Client: The target is a helix-turn-helix domain-containing protein from unclassified Sphingorhabdus: MSFVQKEPLVGEMELIGARLNQARLTANLALHEIADRTKISLRFLAAIENDDFSALPGRVYIYGFTRAFARAVGLDEESVVAALQEKMQLAGIEQPVIRHPNG

The starting minibinder is: SEEEVREKLRKLGKKIWKKYKKKLRKELEKKRKEGKLSLAVVFTLFDKYFFDSLEEFLKEIKKEKIKVSKEILDEIMEELYDKRRKEILREFLQ

Co-folded model of the target and the binder:
């Protein structure tokens, strides 16, 4: 049974690309299989998995392709997009203090 | 002015979408007649045709050297997506 991340670590440790990659690997899917299912080029999927969202042509692509990726690997689309929106806002303004240095 | 650029982009987007919308509606009608139309099918097919149309839209902007800020372009592309998606959903529910 595929098991998506249940309890992500909080803060900067929950990278969107890493979350998608882990879900993809858990589902035993190669990236090219995601490309075949979503009709999104391998280049853009790889960029998303590496959190390189500046490689995409605009916000509508960033959110739309990430939503499709999440759907293909069995993650909740709205949860992933919400996390992405939060990350994009932080990257555009300031770096928050990492709240979760387990001490 | 920014208002003139926005209107130019909306007009361009509408012109380009016309061809892709026709293809989309043909596929949706086929699914409806087969009893296989669902919300998931509608949005999957919509996304396919919309992003194909957007690729042409972006190529035309570059070809015509339309001067537009990244922020305005992003806003327009999001506006087009939302508007087209709502229109297709409304047609599906009719």
């Amino acid at each position: 049974m595929s098991f998506v991340q249940k309890e992500p670590l909080v803060g900067e440790m929950e990278l969107i690309g890493a979350r998608l990659n882990q879900a993809r690997l858990t589902a035993n899917l190669a990236l090219h299989e995601i490309a075949d299912r979503t009709k999104i080029s391998l280049r853009f999927l790889a960029a998303i998995e590496n959190d390189d969202f500046s490689a995409l042509p605009g916000r509508v692509y960033i959110y739309g392709f990430t939503r499709a990726f999440a759907r293909a690997v069995g993650l909740d689309e709205e949860s992933v997009v919400a996390a992405l929106q939060e990350k994009m806002q932080l990257a555009g303004i300031e770096q928050p203090v990492i709240r979760h240095p387990n001490g | 002015s920014e208002e003139e650029v926005r209107e130019k982009l909306r007009k361009l987007g509408k012109k380009i979408w016309k061809k892709y919308k026709k293809k989309l509606r043909k596929e949706l009608e086929k699914k409806r007649k087969e009893g296989k139309l669902s919300l998931a099918v509608v949005f999957t097919l919509f996304d396919k045709y919309f992003f194909d149309s957007l690729e042409e839209f972006l190529k035309e902007i570059k070809k015509e050297k339309i001067k537009v800020s990244k922020e305005i372009l992003d806003e327009i592309m999001e506006e087009l997506y939302d508007k087209r998606r709502k229109e297709i959903l409304r047609e599906f529910l009719q």

Consultant: All structures and binding outcomes here are computed predictions, not measurements.

Client: Binder Glu71 forms a salt bridge with target Arg59, and binder Asp74 rests against it. Which binds more strongly, E71R/D74L or the start?

Consultant: The start is predicted to, so it remains our reference. The candidate has no reliable pose. Removing both acids and adding a positive charge probably makes this patch unwelcoming to Arg59.

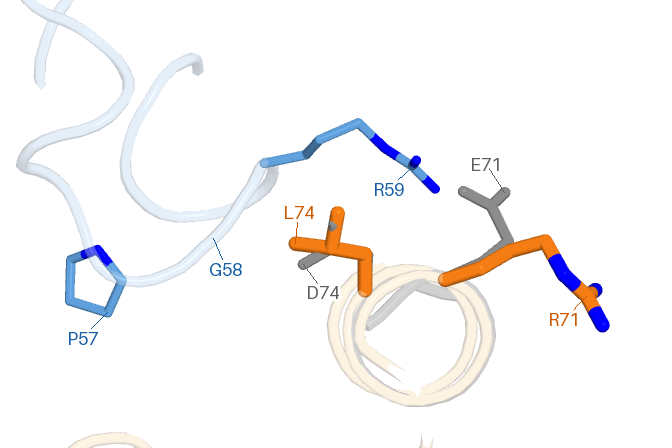
E71R/D74L overlaid on the earlier pose near target Arg59, with old side chains gray, new ones orange and target residues blue. The close-ups each come from a single predicted structure, whose polar contacts are dashed; the description keeps to bonds found in a majority of the models.

Client: Binder Asp82 and Leu89 make no steady target contact. Is D82Y/L89K worse than the reference?

Consultant: No, it is predicted to be far better and becomes the reference. Tyr82 lies against target Arg67 and hydrogen-bonds to it, while Lys89 stays unengaged and binder Asp74 loses target Arg59. The tyrosine is the likelier contributor, though the substitutions arrive together.

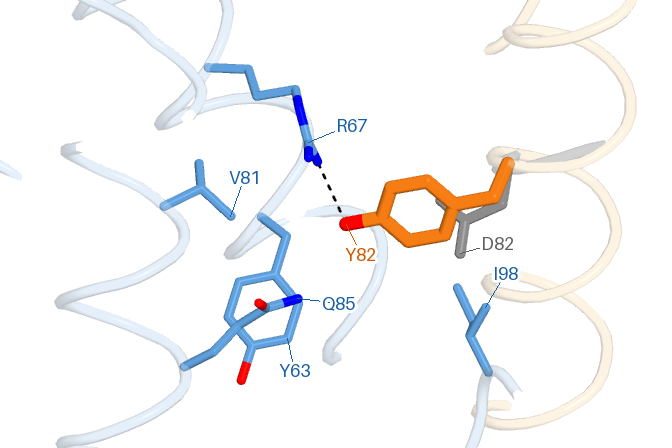
D82Y near target Tyr63 and Arg67, with the old binder overlaid on the new pose.

Client: Binder Thr44 hydrogen-bonds to target Arg71, and binder Met77 touches target Val60. Is it correct that T44K/M77Y outperforms the reference?

Consultant: No, it is predicted to underperform badly, with no dependable pose. Lysine may repel Arg71, or the rigid tyrosine may crowd Val60.

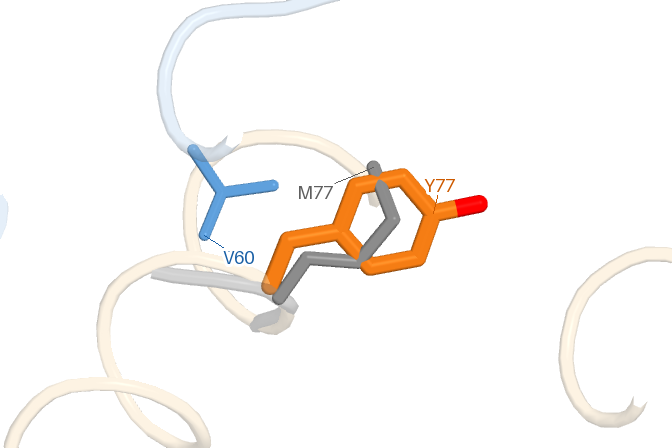
M77Y overlaid on the earlier pose beside target Val60.

Client: Binder Arg85 bridges to target Glu77 and Glu78, leans on target Arg67 and sits near target Arg71, despite their like charges. Would R85K strengthen binding?

Consultant: No, predicted binding weakens greatly. Lys85 loses both salt bridges but remains near Arg67's positive charge. Binder Phe43 and Asp47 also lose contacts with Arg71, and binder Tyr82 loses its hydrogen bond. Arginine's broad, branched tip probably spans the acids better than lysine's amine.

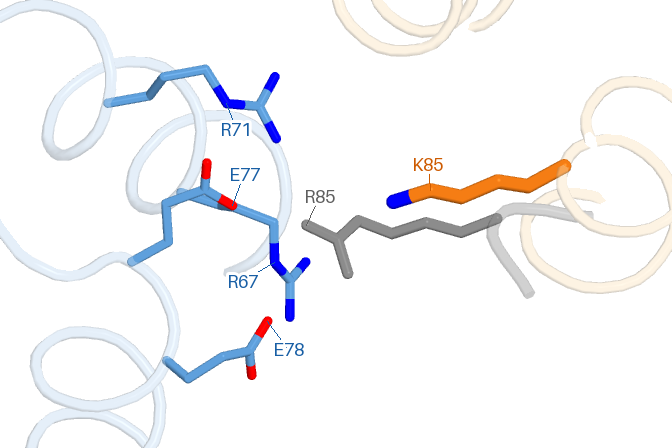
R85K among target Arg67, Arg71, Glu77 and Glu78.

Client: Binder Ile66, in a loop, has no steady target partner, while binder Tyr82 holds target Arg67. Is I66E/Y82D an improvement or a regression?

Consultant: A large predicted regression. Neither new residue engages the target, and binder Arg85 loses its bridge to target Glu78. This fits a role for the tyrosine, although Glu66 could also disturb the binder's fold.

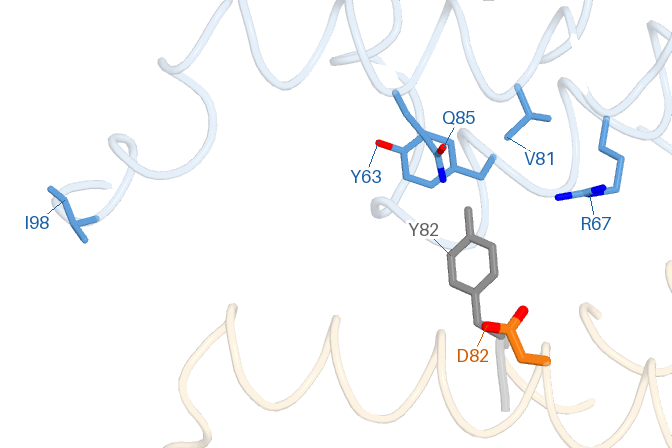
Y82D near target Tyr63 and Arg67.

Client: The binder's own Glu78 pairs with target Arg59 but lies near target Glu94. Is E78L an upgrade?

Consultant: Yes, a predicted upgrade, and it joins the reference. Leu78 nestles against target Arg59, Val60 and Tyr63, while binder Asp74 gains a salt bridge to Arg59 and a hydrogen bond to its backbone. Leucine plausibly covers nonpolar surface and removes repulsion from Glu94, leaving Asp74 to balance the arginine's charge.

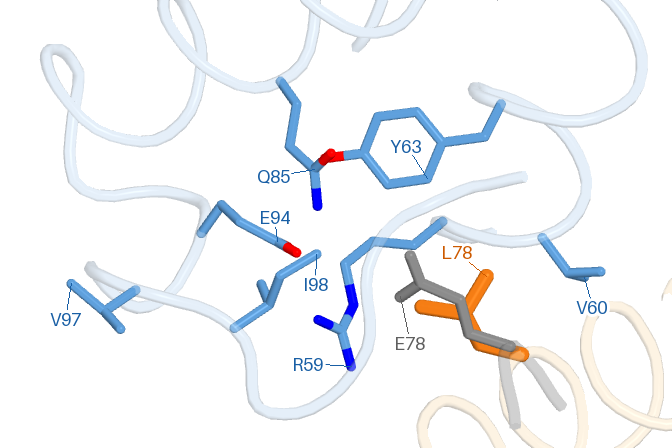
E78L near target Arg59, Val60, Tyr63 and Glu94.

Client: Binder Met77 and Tyr81 both touch target Val60, and Tyr81 also meets target Gly64 and Arg67. How does M77W/Y81H rank against the reference?

Consultant: The reference is expected to bind far more strongly. Trp77 reaches target Val60 and Tyr61, but His81 keeps only Val60. Binder Tyr82 loses Arg67, and binder Arg85 loses target Glu78. Tryptophan's bulk may shift the helix, or histidine may cover too little surface.

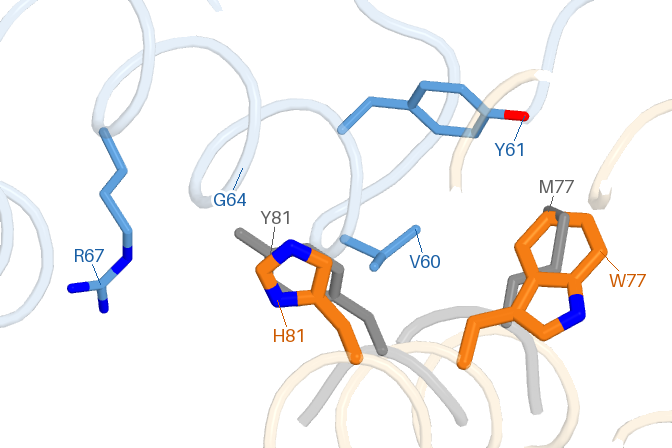
M77W/Y81H beside target Val60, Tyr61, Gly64 and Arg67.

Client: Binder Thr44 hydrogen-bonds to target Arg71, and binder Leu78 covers target Arg59, Val60 and Tyr63. Is T44A/L78W worse?

Consultant: Yes, far worse in the prediction. Ala44 touches Arg71 without the hydrogen bond. Trp78 keeps leucine's partners, but binder Tyr82 lets go of target Arg67. The missing hydroxyl, an oversized ring or both could be responsible.

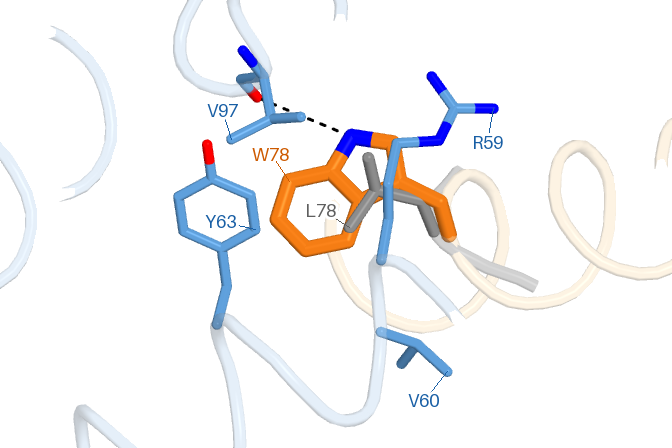
L78W against target Arg59, Val60 and Tyr63.

Client: Binder Asp74 holds both the side chain and backbone of target Arg59. Does D74P outperform the reference?

Consultant: No, its computed binding is far poorer, and its placement is uncertain. Proline cannot replace those polar interactions and, lacking a backbone amide hydrogen, probably distorts the binder's third helix.

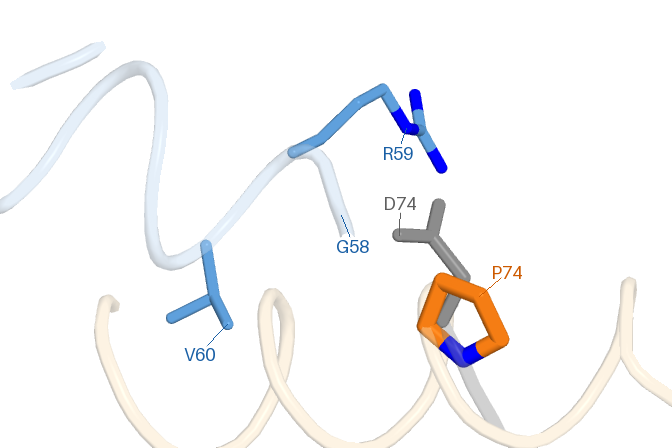
D74P overlaid on the earlier pose near target Gly58, Arg59 and Val60.

Client: Binder Lys48 and Glu79 have no lasting target contacts. If the binder carried K48I/E79A, would binding get stronger?

Consultant: Yes, it is predicted to, and both substitutions carry forward. Ile48, on the second helix, settles against target Lys39, while Ala79 finds no partner. Isoleucine may suit that lysine's hydrocarbon stem without repelling its charge, and alanine may steady the third helix. Their contributions cannot be separated.

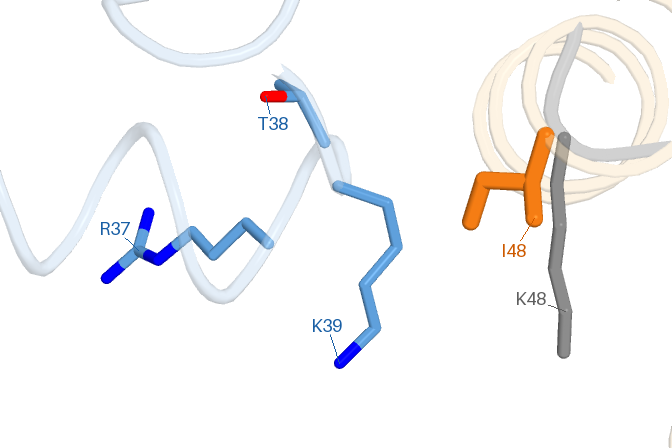
K48I near target Arg37, Thr38 and Lys39.

Client: Binder Glu3 makes no steady target contact, whereas binder Leu78 meets target Arg59, Val60 and Tyr63. Is E3P/L78V an improvement or a regression?

Consultant: A regression, as modelled. Val78 no longer reaches Tyr63, and Pro3 adds no contact. Valine is probably too short, though proline might also unsettle the first helix.

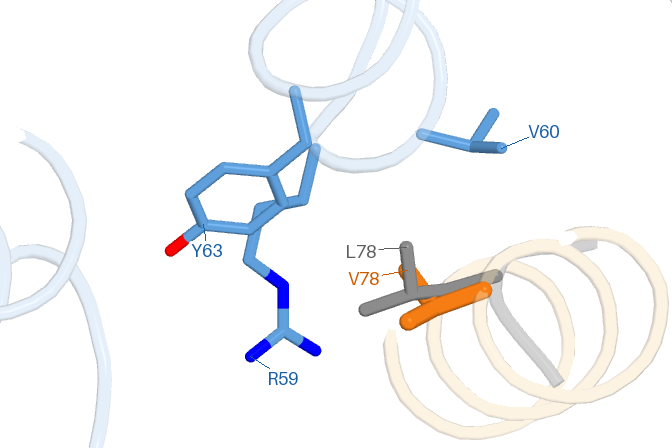
L78V beside target Arg59, Val60 and Tyr63.

Client: Binder Met77 rests on target Val60. Is M77Q an upgrade?

Consultant: No, it is a predicted sideways move, so the reference stays. Gln77 still touches Val60, although binder Leu54 no longer does. A flexible side chain of similar size seems sufficient here, even a polar one.

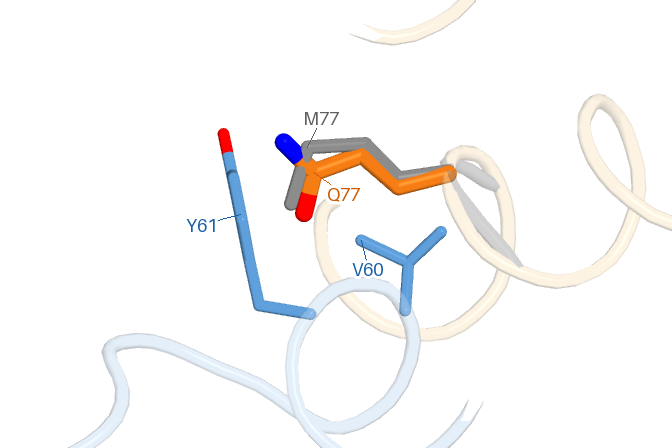
M77Q near target Val60 and Tyr61.

Client: Binder Glu3, on the first helix, has no regular target partner. Which binds more strongly, E3Y or the reference?

Consultant: Neither; their predicted binding looks equivalent, and Glu3 stays. Tyr3 makes no steady contact either, which probably explains the tie.

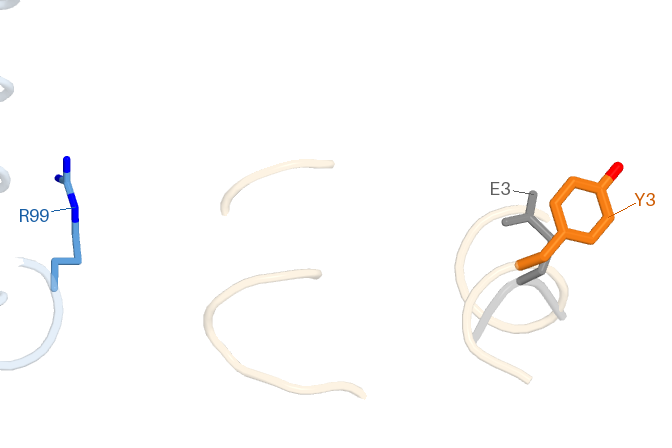
E3Y shown with target Arg99.

Client: Binder Ala40 touches target Arg71, and binder Met77 touches target Val60. Is A40K/M77A worse?

Consultant: No, it is predicted to be equivalent, leaving the reference unchanged. Both new residues keep those partners, while binder Leu54 loses Val60. Methionine's length appears dispensable, and Lys40 may be able to point its charge away from Arg71.

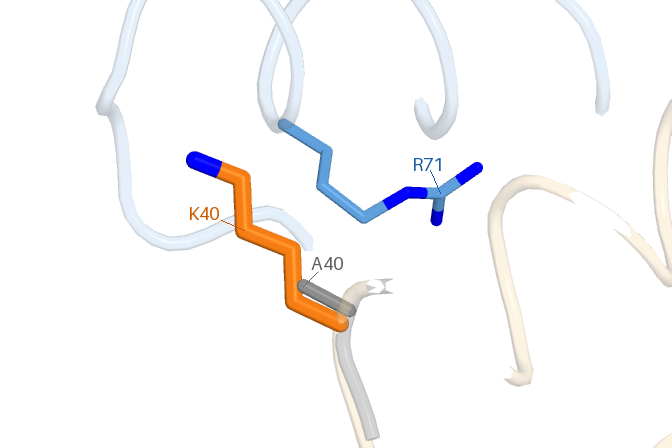
A40K beside target Arg71.

Client: Binder Asp47 forms a salt bridge with target Arg71, and binder Tyr81 covers target Val60, Gly64 and Arg67. Is it correct that D47R/Y81F outperforms the reference?

Consultant: No, it falls far short in the prediction. Arg47 hydrogen-bonds to target Thr38's backbone and touches target Thr38, Ile40, Phe65 and Ala68. However, the salt bridge disappears, binder Ala40, Phe43 and Thr44 lose interactions with Arg71, and Phe81 loses Arg67. The new contacts apparently cannot make up for those losses.

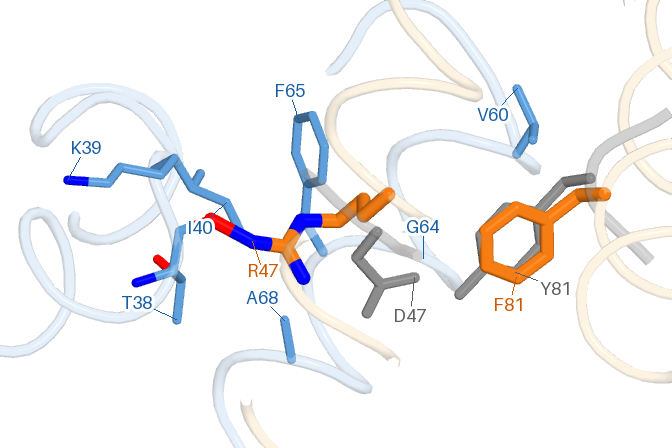
D47R/Y81F among target Thr38, Ile40, Val60, Gly64, Phe65 and Ala68.

Client: Binder Tyr82 and Arg85 both contact target Arg67, and Arg85 bridges to target Glu77 and Glu78. Would Y82D/R85K strengthen binding?

Consultant: No, it is expected to weaken instead. Asp82 is unengaged, Lys85 bridges only to Glu77, and binder Phe43, Phe50 and Leu78 also lose contacts. A looser hold around Arg67 is the likely cause. The contacts do not clearly explain why the drop is milder than for R85K alone on an earlier reference.

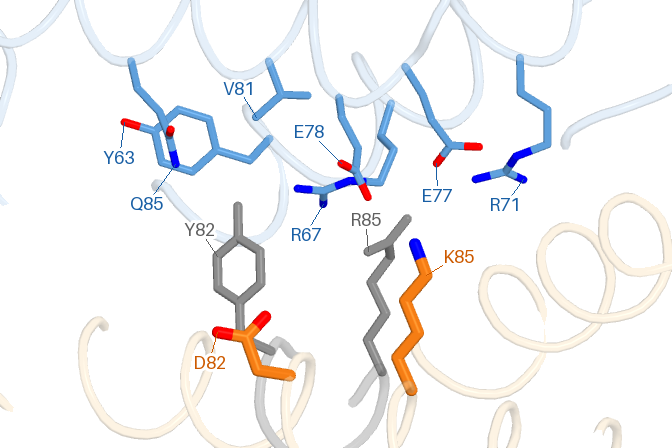
Y82D/R85K near target Arg67, Arg71, Glu77 and Glu78.

Client: Binder Met77 sits against target Val60, and binder Arg85 pairs with target Glu77 and Glu78. Is M77I/R85Y an improvement or a regression?

Consultant: A large computed regression. Ile77 keeps Val60, and Tyr85 touches target Arg67, which binder Tyr81 and Tyr82 no longer lie against. Losing Arg85's bridges probably matters, despite a new one from binder Lys89 to target Glu78, but the branched isoleucine may contribute.

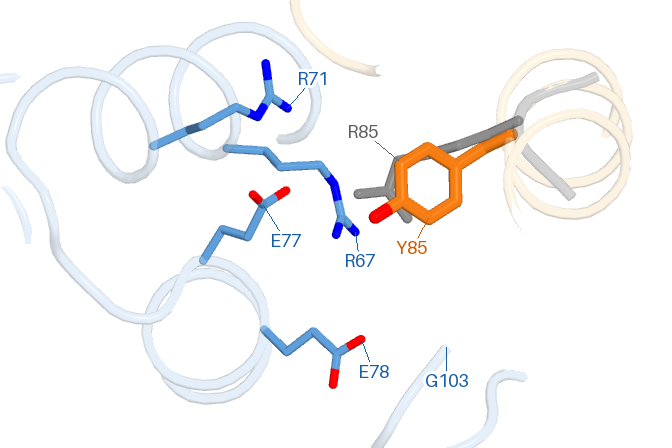
R85Y among target Arg67, Arg71, Glu77 and Glu78.

Client: Which candidate is best overall?

Consultant: The one carrying K48I/E78L/E79A/D82Y/L89K, predicted to bind far better than the start: SEEEVREKLRKLGKKIWKKYKKKLRKELEKKRKEGKLSLAVVFTLFDIYFFDSLEEFLKEIKKEKIKVSKEILDEIMLALYYKRRKEIKREFLQ

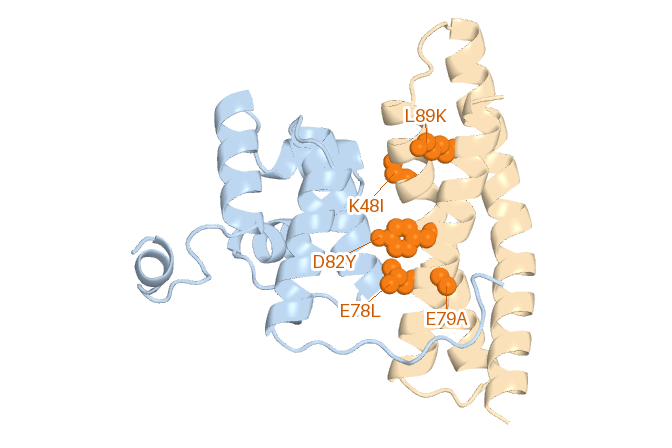
The final complex, with the target pale blue, the binder pale orange and side chains that differ from the start as orange spheres.

Client: What does this target want from a binder?

Consultant: The predictions favor a nonpolar center with polar partners around it, supplied by the binder's second and third helices. Binder Phe50, Phe51, Leu54, Leu78 and Tyr81 cover the patch around target Val60, though the first three are never varied here. Leucine seems the best fit tried at binder position 78, and binder Ile48 extends the packing to target Lys39.

Around that center, they favor binder Asp74 for target Arg59, binder Thr44 and Asp47 for target Arg71, binder Tyr82 for target Arg67, and binder Arg85 for target Glu77 and Glu78. Binder position 77 tolerates glutamine or alanine.

They disfavor proline at binder position 74 and lysine at 85. Less certainly, because the substitutions come in pairs, they argue against positive charges at 44, 47 or 71, large rings at 77 or 78, valine at 78, and replacing the tyrosines at 81 and 82.